# Substitutions in a minibinder against human mitochondrial arginine–tRNA ligase

The target comes from the human probable arginine–tRNA ligase, mitochondrial.

Target sequence: MQFGLLGTGFQLFGYEEKLQSNPLQHLFEVYVQVNKEAADDKSVAKAAQEFFQRLELGDVQALSLWQKFRDLSIEEYIRVYKRLGVYFDEYSGESFYREKSQEILQLL

Starting binder: SSSSLSPSTLFQLRRLLAYLRSPRNRRIFRAALREEFDEVGRRYIRENLDDDVDDDEKEREMSLAYDLMEILDGALMAAQ

Predicted structure:
Amino acid sequence: MQFGLLGTGFQLFGYEEKLQSNPLQHLFEVYVQVNKEAADDKSVAKAAQEFFQRLELGDVQALSLWQKFRDLSIEEYIRVYKRLGVYFDEYSGESFYREKSQEILQLL
Amino acid sequence: SSSSLSPSTLFQLRRLLAYLRSPRNRRIFRAALREEFDEVGRRYIRENLDDDVDDDEKEREMSLAYDLMEILDGALMAAQ
């Protein structure tokens, strides 16, 4: 249900350029707007249910949007992970960032 | 053509998932993730709501930021 609301919101209020340049902020703007519309208009809530059903049934357009949101979420998770100072082999394990992660763990 | 993950991104994802096997690491990561969504919500309020919007509305908008966090987390976990 909740993902159906986000998907419907993007179809109604989303902009691809904004999604690519600032994905979390744009998805949040979209989510706020669609929640407001669904409270005032039952057809928006119904569209959200139908979007979720399309996803469950394997509709290509619904799946493509879900995959896009998932891939953007993975990029955000990786960015948060890098902020914790843990490195992948690509960065050759800089000790400063490992020490930063250890300091955070010790702060209680 | 927008959305395929690069080999570098997939490698980093594998490292993240290994890191998250520890319950302690998951707790630390989710705290950091929540801080990210705190900032998303605060930025939205700062940029899009009038000064005279009451505290209940601002709190509702922050709650929606945490809802979004859970939606995206669910999409990621379902992808295995």

All structures and binding changes here come from a model's predictions for each mutant, and none is measured.

## L72D

Can aspartate replace L72, which packs against target L27 from the binder's third helix? Predicted binding is weaker, so the starting design remains the incumbent. D72 hydrogen-bonds to target S73 and touches Y77, while binder E36 loses its salt bridge to target R79. Putting a charge into a greasy patch probably costs more than the hydrogen bond repays.

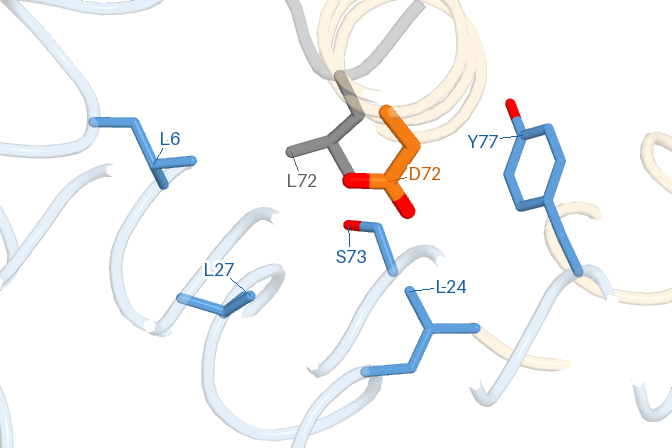
L72D near target L27, S73 and Y77, with the old side chain gray, the new one orange and target residues blue. Dashes in these pictures mark polar contacts in a single prediction; only those that persist from model to model count as bonds in the text.

## Y19V + V40F

Binder Y19, in the first helix, rests on target Y81, and V40, in the second, meets target L24, Q25 and F28. What if one shrinks and the other grows? The pair weakens predicted binding and is dropped. V19 shifts to target F88, while F40 and binder L64 both lose target F28. Lost aromatic packing or crowding could explain it, so neither substitution can be blamed alone.

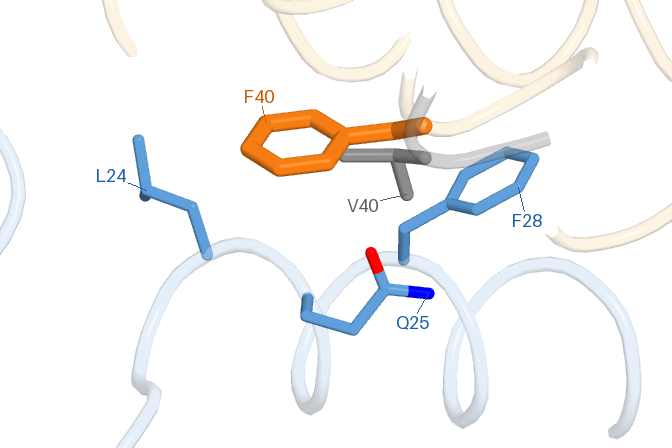
V40F beside target L24, Q25 and F28.

## L5I

Does shape matter at L5, a binder loop residue lying against target D71 and I74? Predicted binding hardly moves. Isoleucine only grazes those residues and binder T9 loses its hydrogen bond to target E75, suggesting that this edge contributes little.

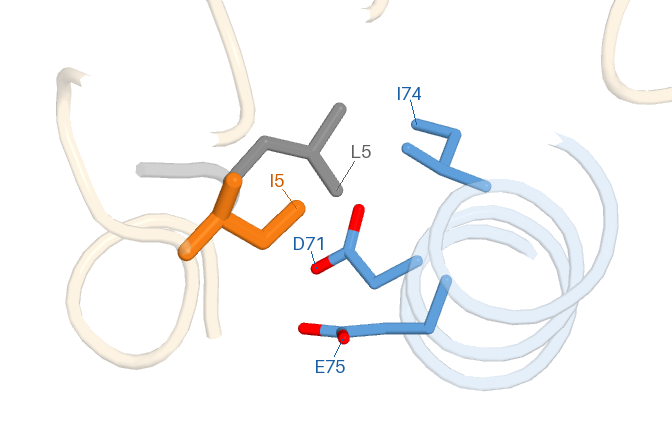
L5I with target D71, I74 and E75.

## Y44Q

Y44, in the binder's second helix, covers target F28, E29 and V32. Can glutamine do that job? The mutant is predicted to bind more weakly, and tyrosine stays. Q44 retains only F28, so the broad ring probably matters for covering this hydrophobic stretch of target helix.

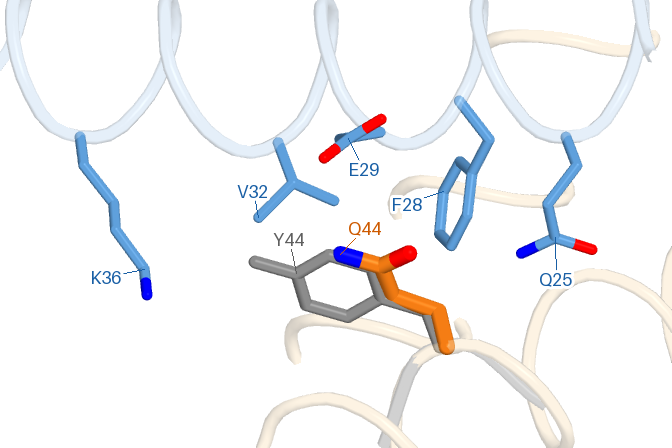
Y44Q facing target F28, E29 and V32.

## L33Q

What does glutamine do in place of second-helix L33, which touches target Y77? Predicted binding is about the same, and the incumbent stands. Q33 hydrogen-bonds to target E76 while binder L20 picks up Y77, perhaps compensating for the missing leucine.

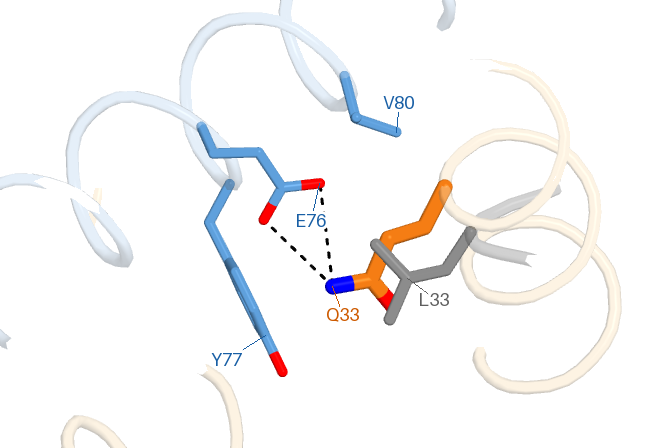
L33Q near target E76, Y77 and V80.

## V40I + A75M

Binder V40 contacts target L24, Q25 and F28, and A75, in the third helix, meets target W66 and R70. Is there room for larger side chains? Predicted binding is stronger, making this mutant the incumbent. I40 keeps valine's partners and adds a backbone hydrogen bond to Q25, while M75 extends to target F3 and F69. Filling that aromatic pocket is a plausible cause, though the two substitutions are never tested separately.

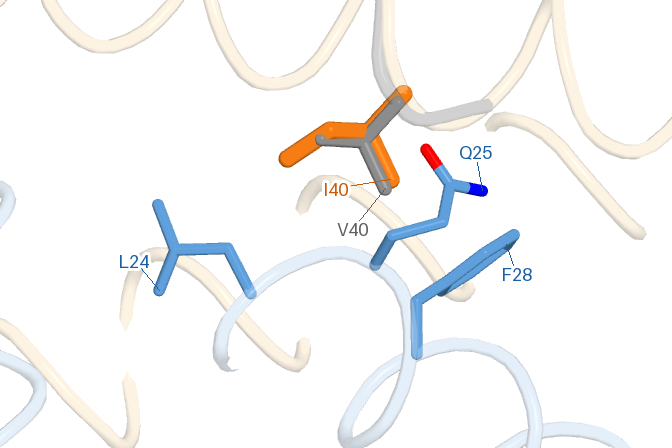
V40I against target L24, Q25 and F28.

## Q12E

Q12, in the binder's first helix, lies against target I78 and K82. Does a negative charge near that lysine matter? There is no clear change in predicted binding, and Q12 stays. Glutamate packs against the same residues without forming a salt bridge.

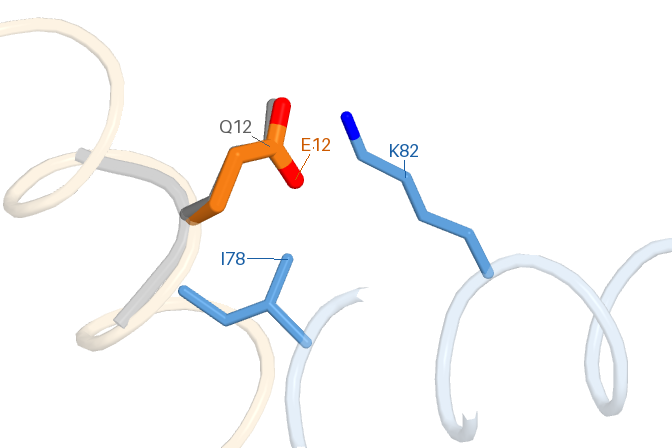
Q12E beside target I78 and K82.

## L68Q + A79G

In the binder's third helix, L68 nestles against target L6, L27 and F28, and A79 touches target R70. What follows from a polar swap and a trim? Predicted binding holds level, leaving the incumbent in place. Q68 gives up L6 but keeps L27 and F28 and hydrogen-bonds to the backbone of target L24, which may offset burying its amide. G79 scarcely reaches R70.

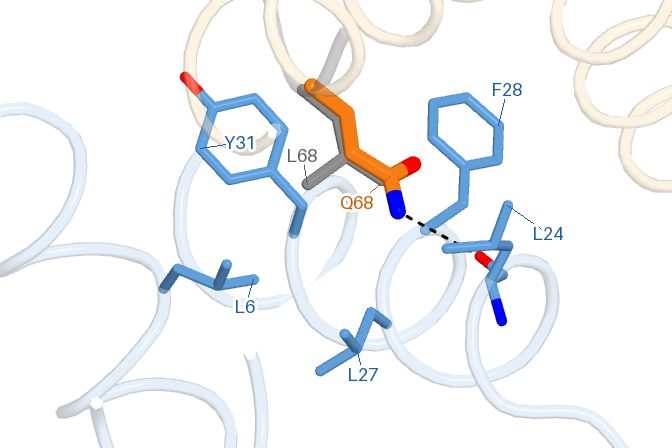
L68Q among target L6, L24, L27, F28 and Y31.

## E61I

Third-helix E61 only brushes target F28 and V32. How does isoleucine fare there? It strengthens predicted binding and joins the incumbent. I61 packs against both residues, although binder I40 loses hold of target Q25. A branched hydrocarbon probably suits this nonpolar surface better than a carboxylate, which prefers water.

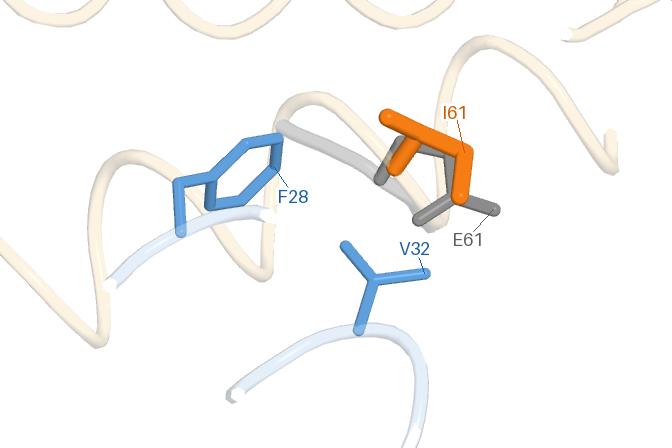
E61I beside target F28 and V32.

## L5F + R24W

Binder L5 sits on target D71 and I74, and second-helix R24 is just within reach of target R98. What do aromatic rings do here? Predicted binding stays much the same, and neither is kept. F5 adds target E75 and W24 finds target L105, but binder T9 loses E75 and binder F29 loses target L84. The gains and losses may cancel.

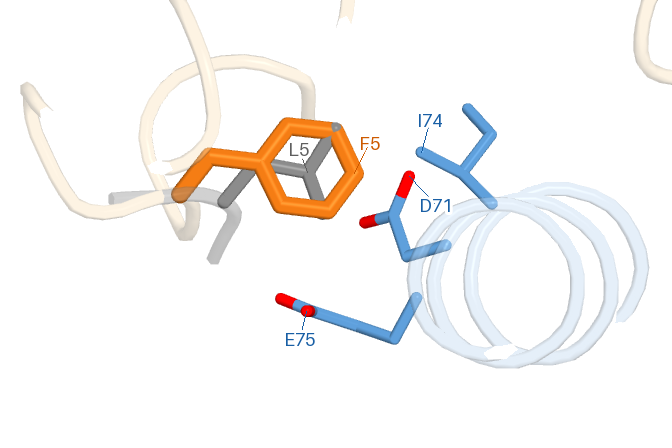
L5F with target D71, I74 and E75.

## E39R + G41A

In the binder's second helix, E39 has no lasting target contact and G41 skims target F28. Do a charge reversal and an added methyl register? Predicted binding is essentially unchanged, so both are left behind. A41 packs on F28, while R39 sits near target R83, where repulsion could offset any benefit.

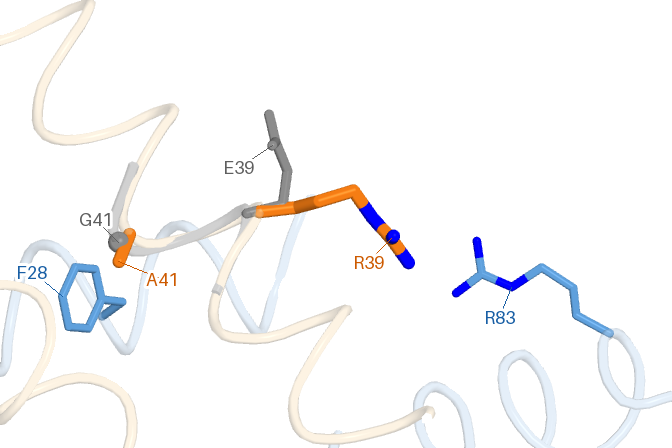
G41A and E39R with target F28 and R83.

## Q12E with I61 present

Binder Q12 still touches target I78 and K82. Does glutamate behave differently in the current incumbent? Once more, predicted binding is level and glutamine stays. E12 keeps both contacts, suggesting that side-chain packing counts for more than charge here.

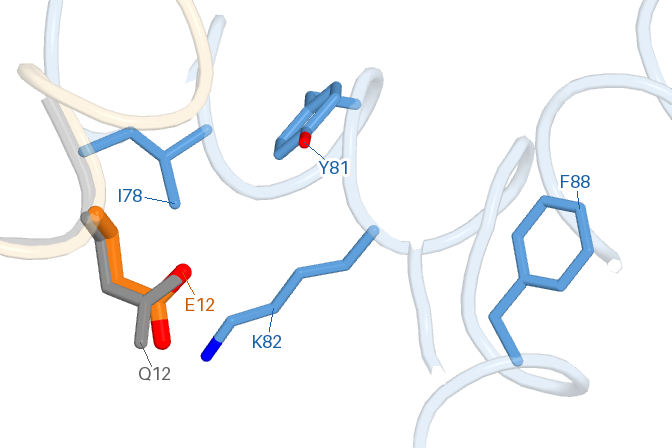
Q12E near target I78, Y81, K82 and F88.

## L33V

Can the shorter valine stand in for binder L33 against target Y77? The mutant matches the incumbent in predicted binding without displacing it. V33 still reaches Y77, and together with the glutamine result this points to a tolerant position.

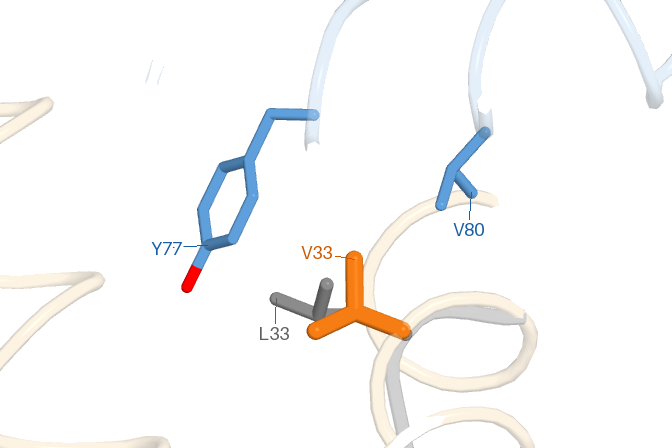
L33V beside target Y77 and V80.

## S3T + L5N

In the binder's opening loop, S3 hydrogen-bonds to target D71, and L5 touches D71 and I74. What happens with threonine and asparagine? Predicted binding shows no real shift, and the loop is left alone. T3 loses the hydrogen bond, while N5 bonds to target E75 and the backbone of D71. This loop seems to accept polar and greasy contacts alike.

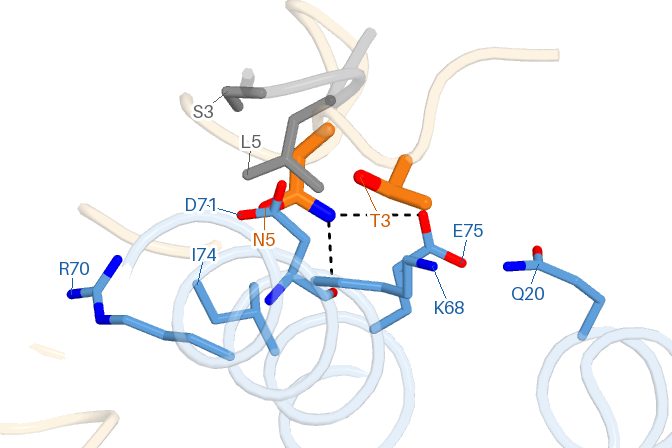
L5N and S3T near target K68, D71, I74 and E75.

## I28A

What comes of trimming I28, which leans on target L84 from the binder's second helix? Very little changes in predicted binding, and the incumbent holds. A28 nearly loses L84, but binder Y19 now touches it and may make up the difference.

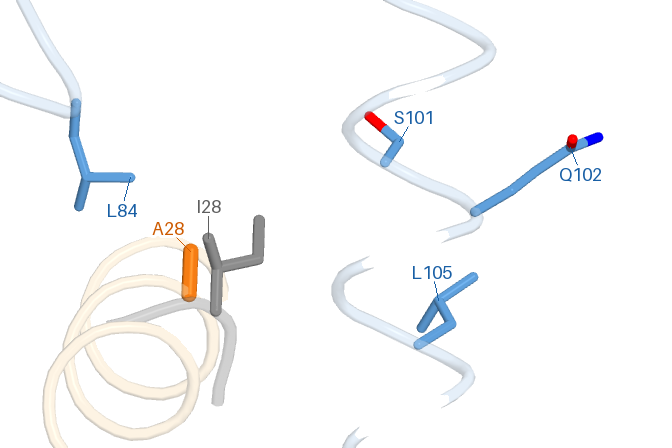
I28A near target L84, S101 and L105.

## S22A

Binder S22 sits in a loop with no persistent target contact. Does its hydroxyl matter? Predicted binding is unaffected, and serine remains. Alanine makes no steady contact either, as fits a position outside the interface.

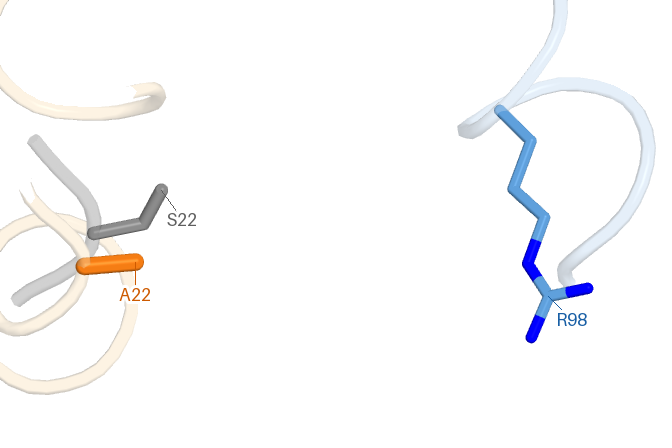
S22A with target R98.

## F11N + R15D

In the binder's first helix, F11 makes no stable target contact and R15 lies against target Y81. How do asparagine and aspartate compare? They leave predicted binding about where it was and are not adopted. N11 stays clear of the target and D15 barely reaches Y81. A new hydrogen bond from binder Q12 to target K82 may compensate.

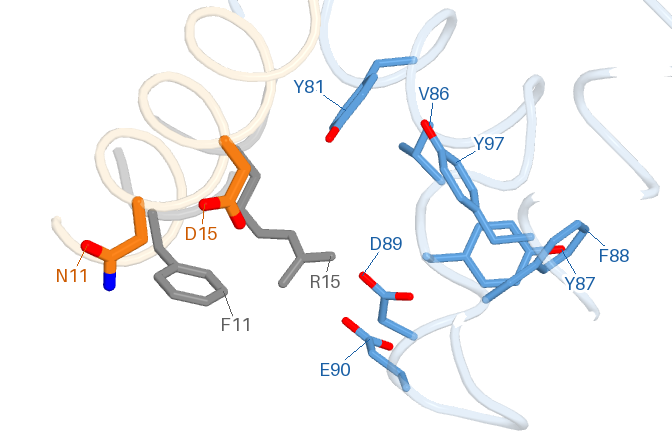
R15D and F11N near target Y81, F88 and D89.

## A32W

Second-helix A32 touches target L84. What does a bulky tryptophan do in its place? Predicted binding is comparable, so alanine stays. W32 spreads across target R83, L84 and Y87, and the contacts do not explain why that brings no gain.

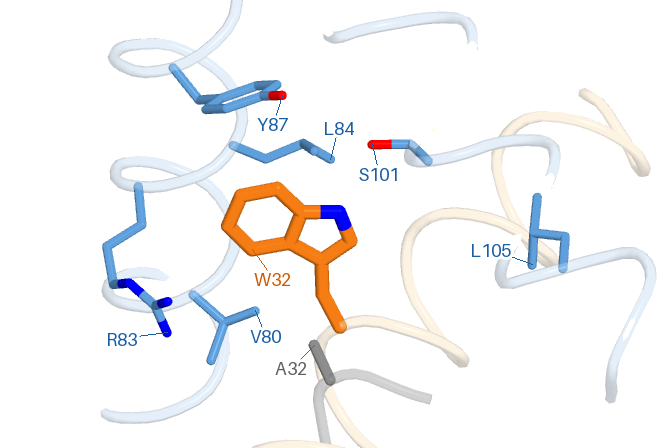
A32W against target R83, L84 and Y87.

## T9N + I61M

Binder T9, in the first helix, hydrogen-bonds to target E75, and I61 packs against target F28 and V32. Can asparagine and methionine take over? Predicted binding is similar, and the incumbent is retained. N9 trades E75 for target I78, while M61 keeps only V32. Staying hydrophobic may matter more at position 61 than exact shape.

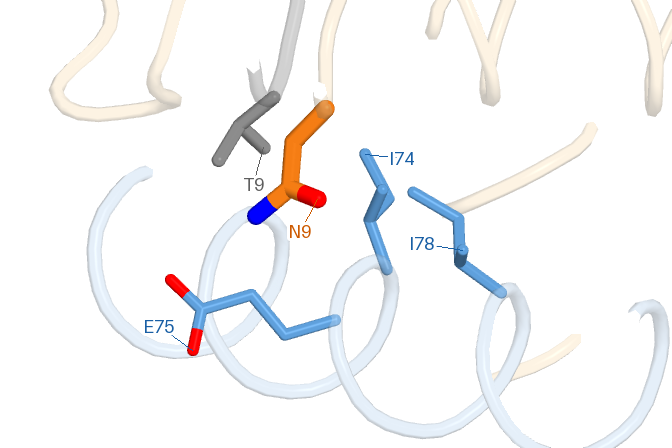
T9N near target I74, E75 and I78.

## The resulting design

The best design carries V40I + E61I + A75M. It is predicted to bind more strongly than the start, with a confidently modelled interface.

Final binder: SSSSLSPSTLFQLRRLLAYLRSPRNRRIFRAALREEFDEIGRRYIRENLDDDVDDDEKERIMSLAYDLMEILDGMLMAAQ

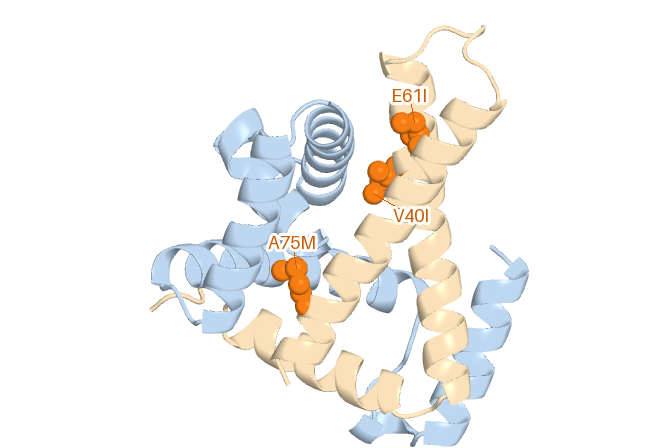
The final complex, with the target pale blue, the binder pale orange and the substituted side chains as orange spheres.

## What this target wants

The predictions favor hydrophobic cover for target L24, F28 and V32. On the binder, that means a broad ring such as tyrosine at position 44 and a nonpolar side chain such as isoleucine at 61. They also favor isoleucine at 40 together with methionine at 75, which reaches target F3, W66 and F69.

Binder L16, F29 and L76 pack around target Y77, and L64 and I71 against target Y31. These large nonpolar residues appear to support the interface, though none was varied.

The predictions argue against aspartate at binder position 72, glutamine at 44, and valine at 19 combined with phenylalanine at 40. The opening loop and positions 12, 22, 28, 32 and 33 tolerate the changes tried, and extra bulk or hydrogen bonds there bring no clear predicted gain.